Nanobody variants against a GK1464-like domain-containing protein

The target is a GK1464-like domain-containing protein from Bacillales.

Target sequence: MEYIPYEELKNDMNQHLKELMMKYNLEDIGIYEEEGAGDTYYLGYTVRKDGKIYMVNMPYKKDHHGGLALQHQDWTIQEEDGESKGFKNLEAVFTHINQH

Starting nanobody binder, numbered sequentially along the chain: EVQLVESGGGLVQPGGSLRLSCAASGFSLITYTLGWFRQAPGQEREFVALIIVLNGATDYSDSARGRFTISRDNAKNTVYLQMNSLKPEDTGVYFCAAVLWSFSTSEEEYAYWGQGTQVTVSS

Predicted starting complex, target first:
Amino acid sequence: MEYIPYEELKNDMNQHLKELMMKYNLEDIGIYEEEGAGDTYYLGYTVRKDGKIYMVNMPYKKDHHGGLALQHQDWTIQEEDGESKGFKNLEAVFTHINQH
Amino acid sequence: EVQLVESGGGLVQPGGSLRLSCAASGFSLITYTLGWFRQAPGQEREFVALIIVLNGATDYSDSARGRFTISRDNAKNTVYLQMNSLKPEDTGVYFCAAVLWSFSTSEEEYAYWGQGTQVTVSS
Repeated sequence: MEYIPYEELKNDMNQHLKELMMKYNLEDIGIYEEEGAGDTYYLGYTVRKDGKIYMVNMPYKKDHHGGLALQHQDWTIQEEDGESKGFKNLEAVFTHINQH
Repeated sequence: EVQLVESGGGLVQPGGSLRLSCAASGFSLITYTLGWFRQAPGQEREFVALIIVLNGATDYSDSARGRFTISRDNAKNTVYLQMNSLKPEDTGVYFCAAVLWSFSTSEEEYAYWGQGTQVTVSS
């Protein structure tokens, strides 16, 4: 399992926020992060689309030195009334959001 | 500006080796999947190999498996394709391509494409 420094990954993700907002016609976008159970750490994006807020994220394993290693290579969409899993790319994520 | 630049192509004899490079400028590859595709004269462009840059996971076409190795150097923001045991049928233009946060092998998912580098395998 390969770990990457948290700050490096987050900085890279920040560089893409405007591109993602324009590409998917989002009203707003930011970084989503949440501590999970054990050494699990969730990282992704919080987005606003058509007045609704979604957290799109993936689980990482966190080490004790601020490293993150990707556990699953698919996205989860969390929203007010539940979550959907198994999205293999952001196009699929935003297709789902736009079709809701 | 996002840009991908391939290098390392050339003329090589059958059985020889080449190492292709794909360097990214204007963005970091860490959150991208990088794929290599090739196009022989008169043929459709075909998938060769990909790497999920974040975790190093790879996939290969049947023709590449066992002969080609895709790798990354995150410090140089560069992905490599080591091609060994080259055959005349490997001749073509090799393109690198990148897509943000995709884990699919499908060519149509790739948003950024390089200009290509010519590989010619001939006696």

All structures and outcomes here are computed predictions, untested by experiment.

Q: How does W101F, in the binder's CDR3, look for binding?

A: Very poor; predicted binding deteriorates sharply. W101 nestles among target M13, Y45, M58, W75 and L90 and hydrogen-bonds to Y45. Phenylalanine is smaller and cannot make that bond, but this design has no reliably modelled complex, so the cause is uncertain. The starting binder remains the parent sequence.

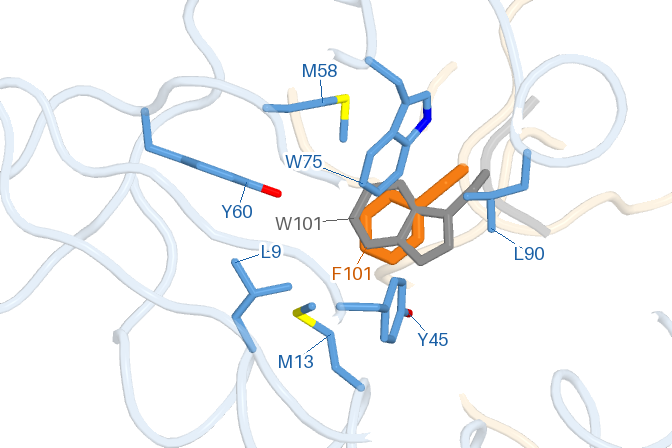
W101F near target M13, Y45 and W75, with the old side chain gray, the new one orange and target residues blue. Dashes in these pictures mark polar contacts in a single prediction; the discussion ignores those that don't recur across predictions.

Q: Is complex formation favoured or disfavoured by F103D in CDR3?

A: Strongly favoured, the model predicts. F103 lies against target M58, Q73 and K88, sharing a backbone hydrogen bond with K88. D103 instead bonds to target N89, while binder Y32 and N55 gain hydrogen bonds to target E19 and the Q71 backbone, respectively. A small polar residue may let the binder seat better. F103D enters the parent sequence.

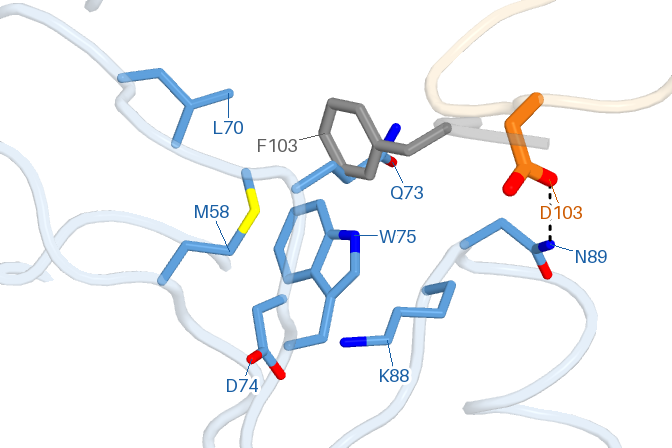
F103D beside target M58, Q73, K88 and N89.

Q: If the binder carried I30L in CDR1 with I52L and L54D in CDR2, would binding get stronger?

A: No, it is expected to weaken greatly. L30 adds contacts with target E8 and L9, while L52 loses a faint one with Q73. D54 leaves target Y60 and bonds to the Q73 backbone, and binder R72 loses its salt bridge to target E2. Charge beside hydrophobic target L70 may be costly, though no edit is isolated. None is kept.

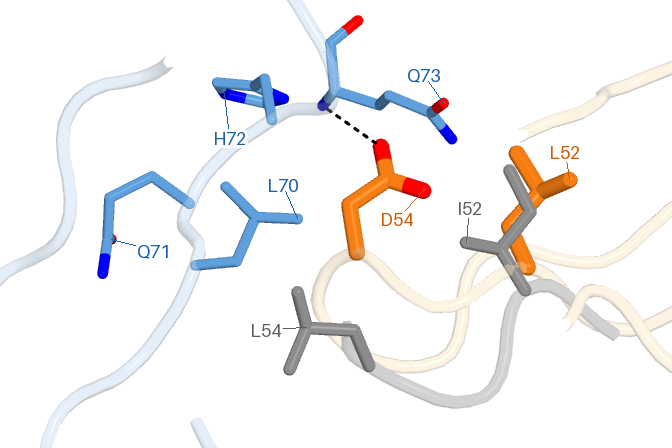
L54D and I52L near target L70, H72 and Q73, with the old binder overlaid on the new pose.

Q: How does T31L in CDR1, with W101F and E109A in CDR3, look for binding?

A: Poor; modelled binding deteriorates. L31 exchanges a hydrogen bond to target D12 for packing against D12 and M13. F101 loses the contact with target M13 and the bond to Y45. A109 removes a negative charge near target E91, but any relief is apparently outweighed. The parent sequence stands.

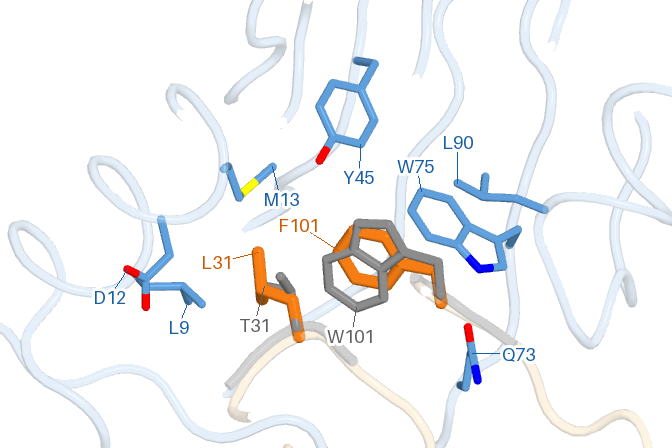
W101F and T31L among target D12, M13, Y45 and W75.

Q: Is complex formation favoured or disfavoured by I30S and T31L with the CDR2 edit V53S?

A: Heavily disfavoured in the prediction. S30 hydrogen-bonds to target D12 but gives up isoleucine's packing against I4 and D12. L31 again lacks threonine's bond to target D12, and position 53 makes no lasting contact either way. The CDR1 losses are the likelier cause, and all three edits are dropped.

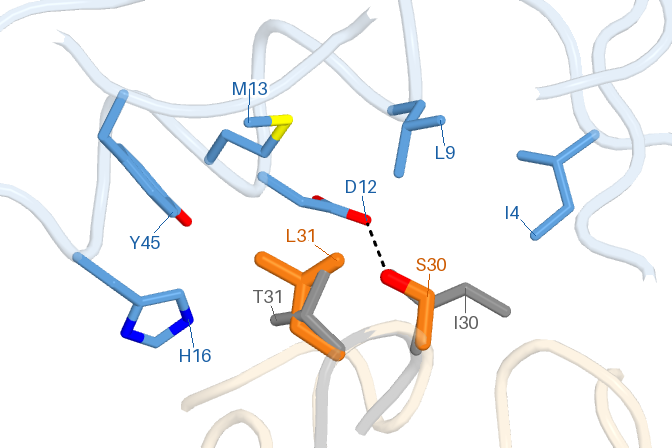
T31L and I30S near target I4, D12 and M13.

Q: If the binder carried T31R alone, would binding get stronger?

A: No, predicted binding becomes much weaker. T31 hydrogen-bonds to target D12, whereas the arginine design cannot be placed with confidence. Although its charge complements aspartate, arginine may be too long to fit against this helix. T31 stays.

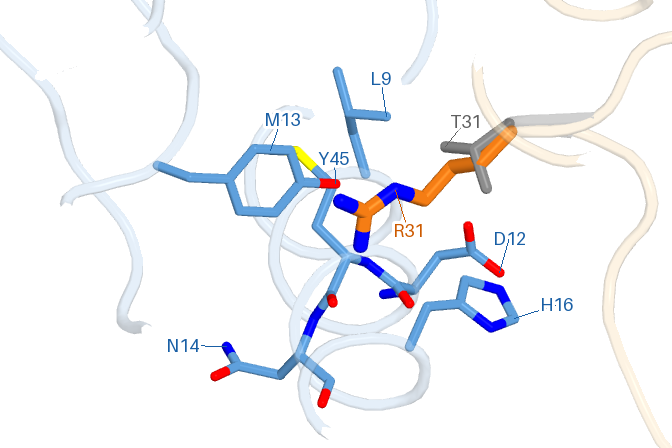
T31R overlaid on the parent's pose, near target D12, M13 and H16.

Q: How does A111D in CDR3 look for binding?

A: Promising: computed binding improves. A111 has no persistent partner, but D111 rests against target K23 and forms a salt bridge with it. That attraction seems to outweigh repulsion from nearby target E19. A111D joins the parent sequence.

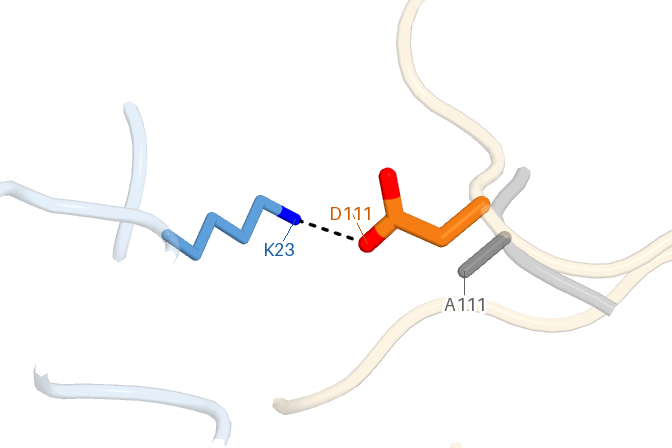
A111D beside target K23.

Q: Is complex formation favoured or disfavoured by S28T and T31G in CDR1 with V99Y in CDR3?

A: Strongly disfavoured, by prediction. S28 only grazes target D12 and H16, as V99 does K23, while T31 bonds to D12. Glycine removes that side chain and tyrosine adds bulk, but without a dependable model of the complex, neither can be blamed. The parent sequence is unchanged.

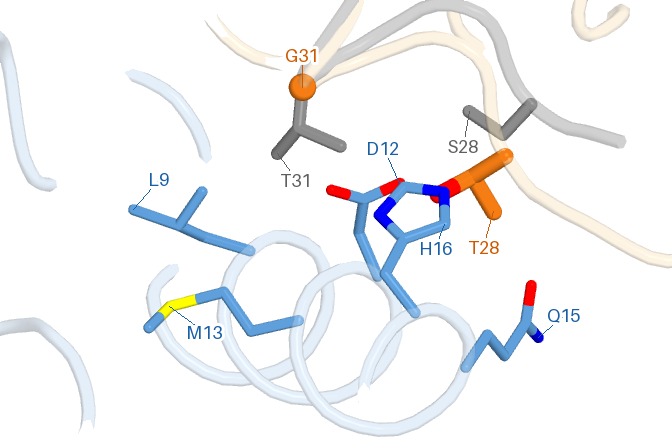
T31G and S28T near target D12, Q15 and H16.

Q: If the binder carried S102A in CDR3, would binding get stronger?

A: No, it is predicted to weaken instead. The S102 backbone hydrogen-bonds to target Q73, whereas A102 merely brushes Q73 and N89. Alanine has the same backbone atoms, so the serine hydroxyl may help indirectly by shaping the loop. S102 is retained.

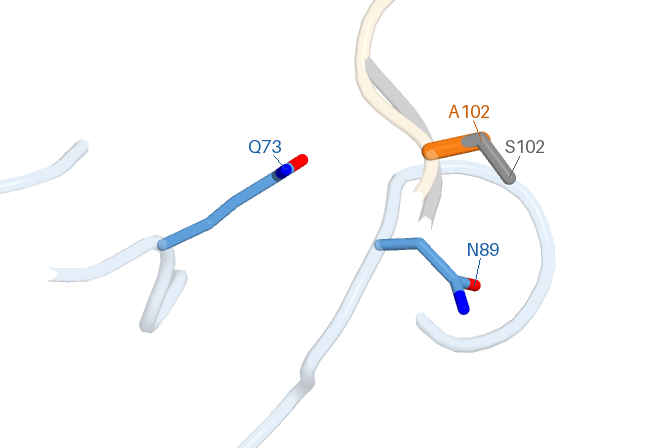
S102A beside target Q73 and N89.

Q: How do S28T, T31L and D111S together look for binding?

A: Very poor; computed binding falls steeply. Position 28 remains a marginal contact, L31 forfeits the hydrogen bond to target D12, and S111 loses the salt bridge to target K23. Removing both polar links plausibly explains the drop, though their shares are unknown. The design is set aside.

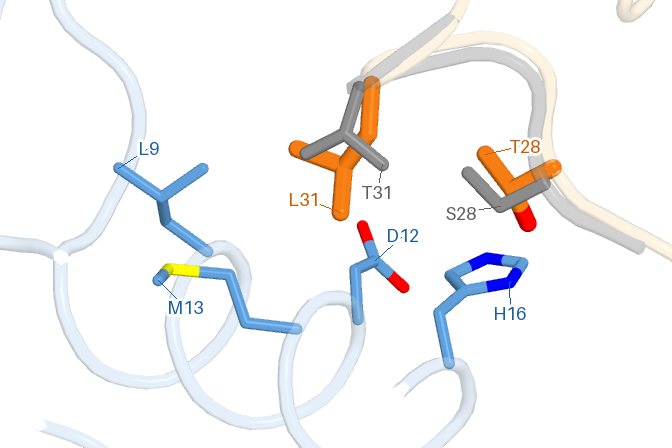
T31L and S28T near target D12, M13 and H16.

Q: Is complex formation favoured or disfavoured by W101F, now that the parent sequence carries D103 and D111?

A: Neither; predicted formation is essentially unaffected. F101 loses target M13 and the hydrogen bond to Y45, yet still sits among Y45, M58, W75 and L90 and keeps a backbone bond to L90. The same edit is very damaging in the starting binder, so the added aspartates may make this position more forgiving. W101 stays.

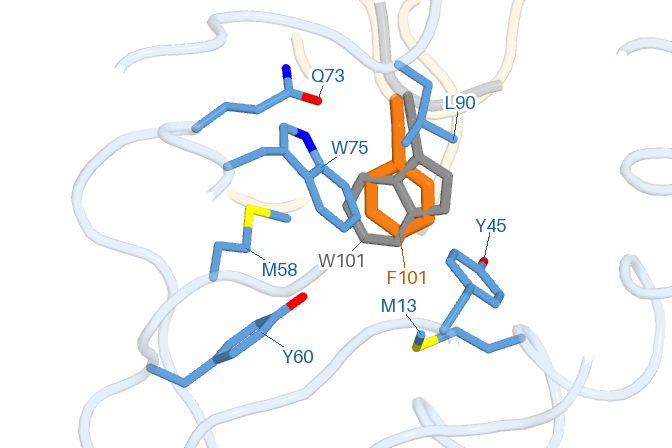
W101F among target Y45, M58, W75 and L90.

Q: If the binder carried W101R, would binding get stronger?

A: No, modelled binding stays about the same. R101 gives up target M13 and M58 but lies against Y45, W75 and L90, keeps the L90 backbone bond, and hydrogen-bonds to Y45 and Y60. Its hydrocarbon stem may partly replace the ring while the tyrosines accommodate its charged tip. The edit is not adopted.

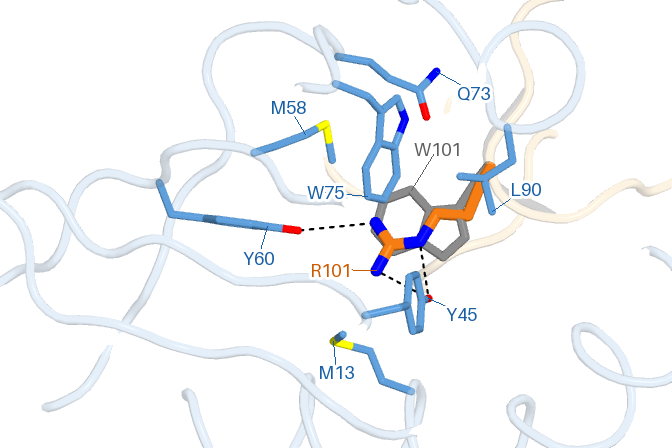
W101R among target Y45, Y60, W75 and L90.

Q: How do T31H, L54I and W101Y together look for binding?

A: Promising: predicted binding improves. H31 preserves the hydrogen bond to target D12 and adds packing against L9 and D12. I54 holds target L70 but loses L9 and Y60. Y101 retains tryptophan's contacts except target M13, including the bond to Y45. Histidine's extra packing may help, but the credit belongs to the set, and all three enter the parent sequence.

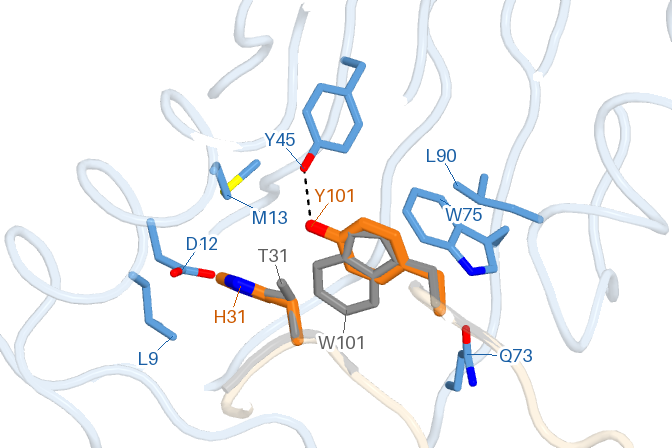
W101Y and T31H near target L9, D12, Y45 and W75.

Q: Is complex formation favoured or disfavoured by Y101G?

A: Disfavoured, according to the model. G101 makes backbone hydrogen bonds with target L90 and E91, but the ring's packing and its bond to target Y45 vanish. Backbone bonding apparently cannot make up for a vacated hydrophobic pocket. Y101 is kept.

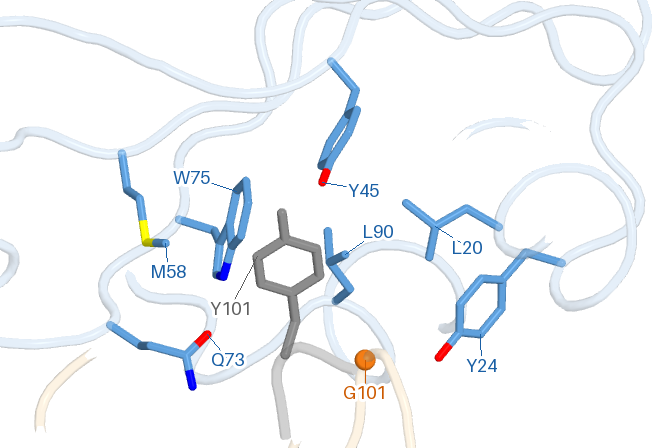
Y101G among target Y45, M58, W75 and L90.

Q: If the binder carried E109N, would binding get stronger?

A: No, it is expected to stay much the same. E109 sits near the similarly charged target E91, while neutral N109 only skims K23 and E91. The repulsion therefore seems to cost little. The parent sequence keeps E109.

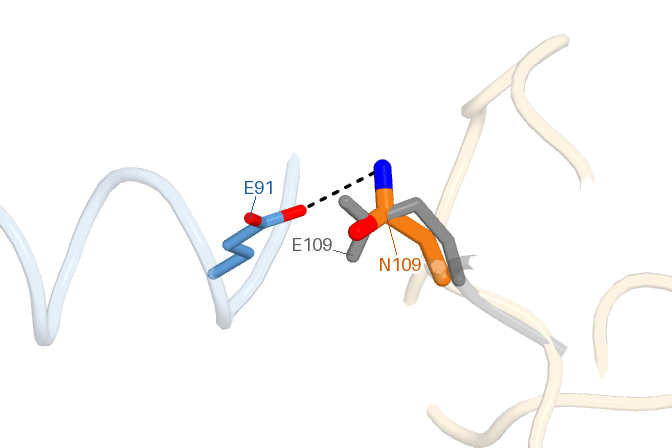
E109N beside target E91.

Q: How does I54F, with Y101Q and Y112K in CDR3, look for binding?

A: Very poor; predicted binding deteriorates greatly. In the parent, I54 touches target L70, Y101 fills the pocket at target Y45, and Y112 leans on and hydrogen-bonds to target E19. Losing both tyrosines could matter, but no trustworthy arrangement emerges to show the new contacts. These edits are discarded.

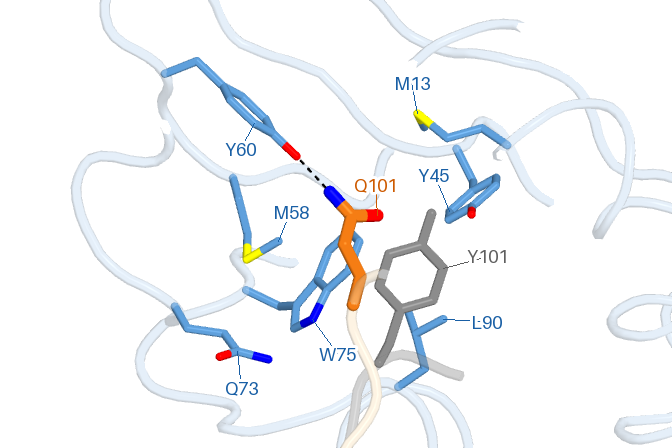
Y101Q near target Y45, M58, W75 and L90.

The best design overall carries T31H, L54I, W101Y, F103D and A111D. Its interface is confidently modelled, and it is predicted to bind far better than the start.

Final sequence: EVQLVESGGGLVQPGGSLRLSCAASGFSLIHYTLGWFRQAPGQEREFVALIIVINGATDYSDSARGRFTISRDNAKNTVYLQMNSLKPEDTGVYFCAAVLYSDSTSEEEYDYWGQGTQVTVSS

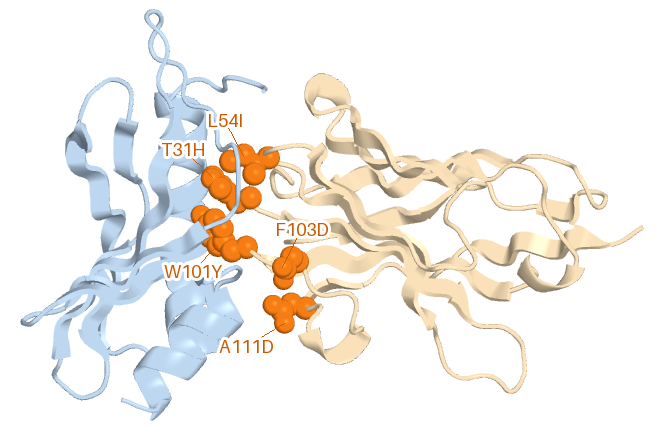
The final complex, with the target pale blue, the binder pale orange and side chains that differ from the start as orange spheres.

Against this target, the predictions favour a large side chain at binder position 101 that packs among target Y45, W75 and L90. Tyrosine and tryptophan serve, and phenylalanine and arginine are tolerated with D103 and D111 present. The clearest gains come from those aspartates, which pair with target N89 and K23, respectively. Serine is preferred to alanine at 102.

In CDR1, the predictions favour histidine or threonine at 31, hydrogen-bonding to target D12. The best design also sets hydrophobic I30, I54 and L100 against target I4, L70 and L20, and pairs Y112 and framework R72 with target E19 and E2, although none of these is edited alone. The models argue against arginine at 31 and glycine at 101 and, from combined edits only, against leucine or glycine at 31 and aspartate at 54. Neutralising binder E109 offers no evident gain.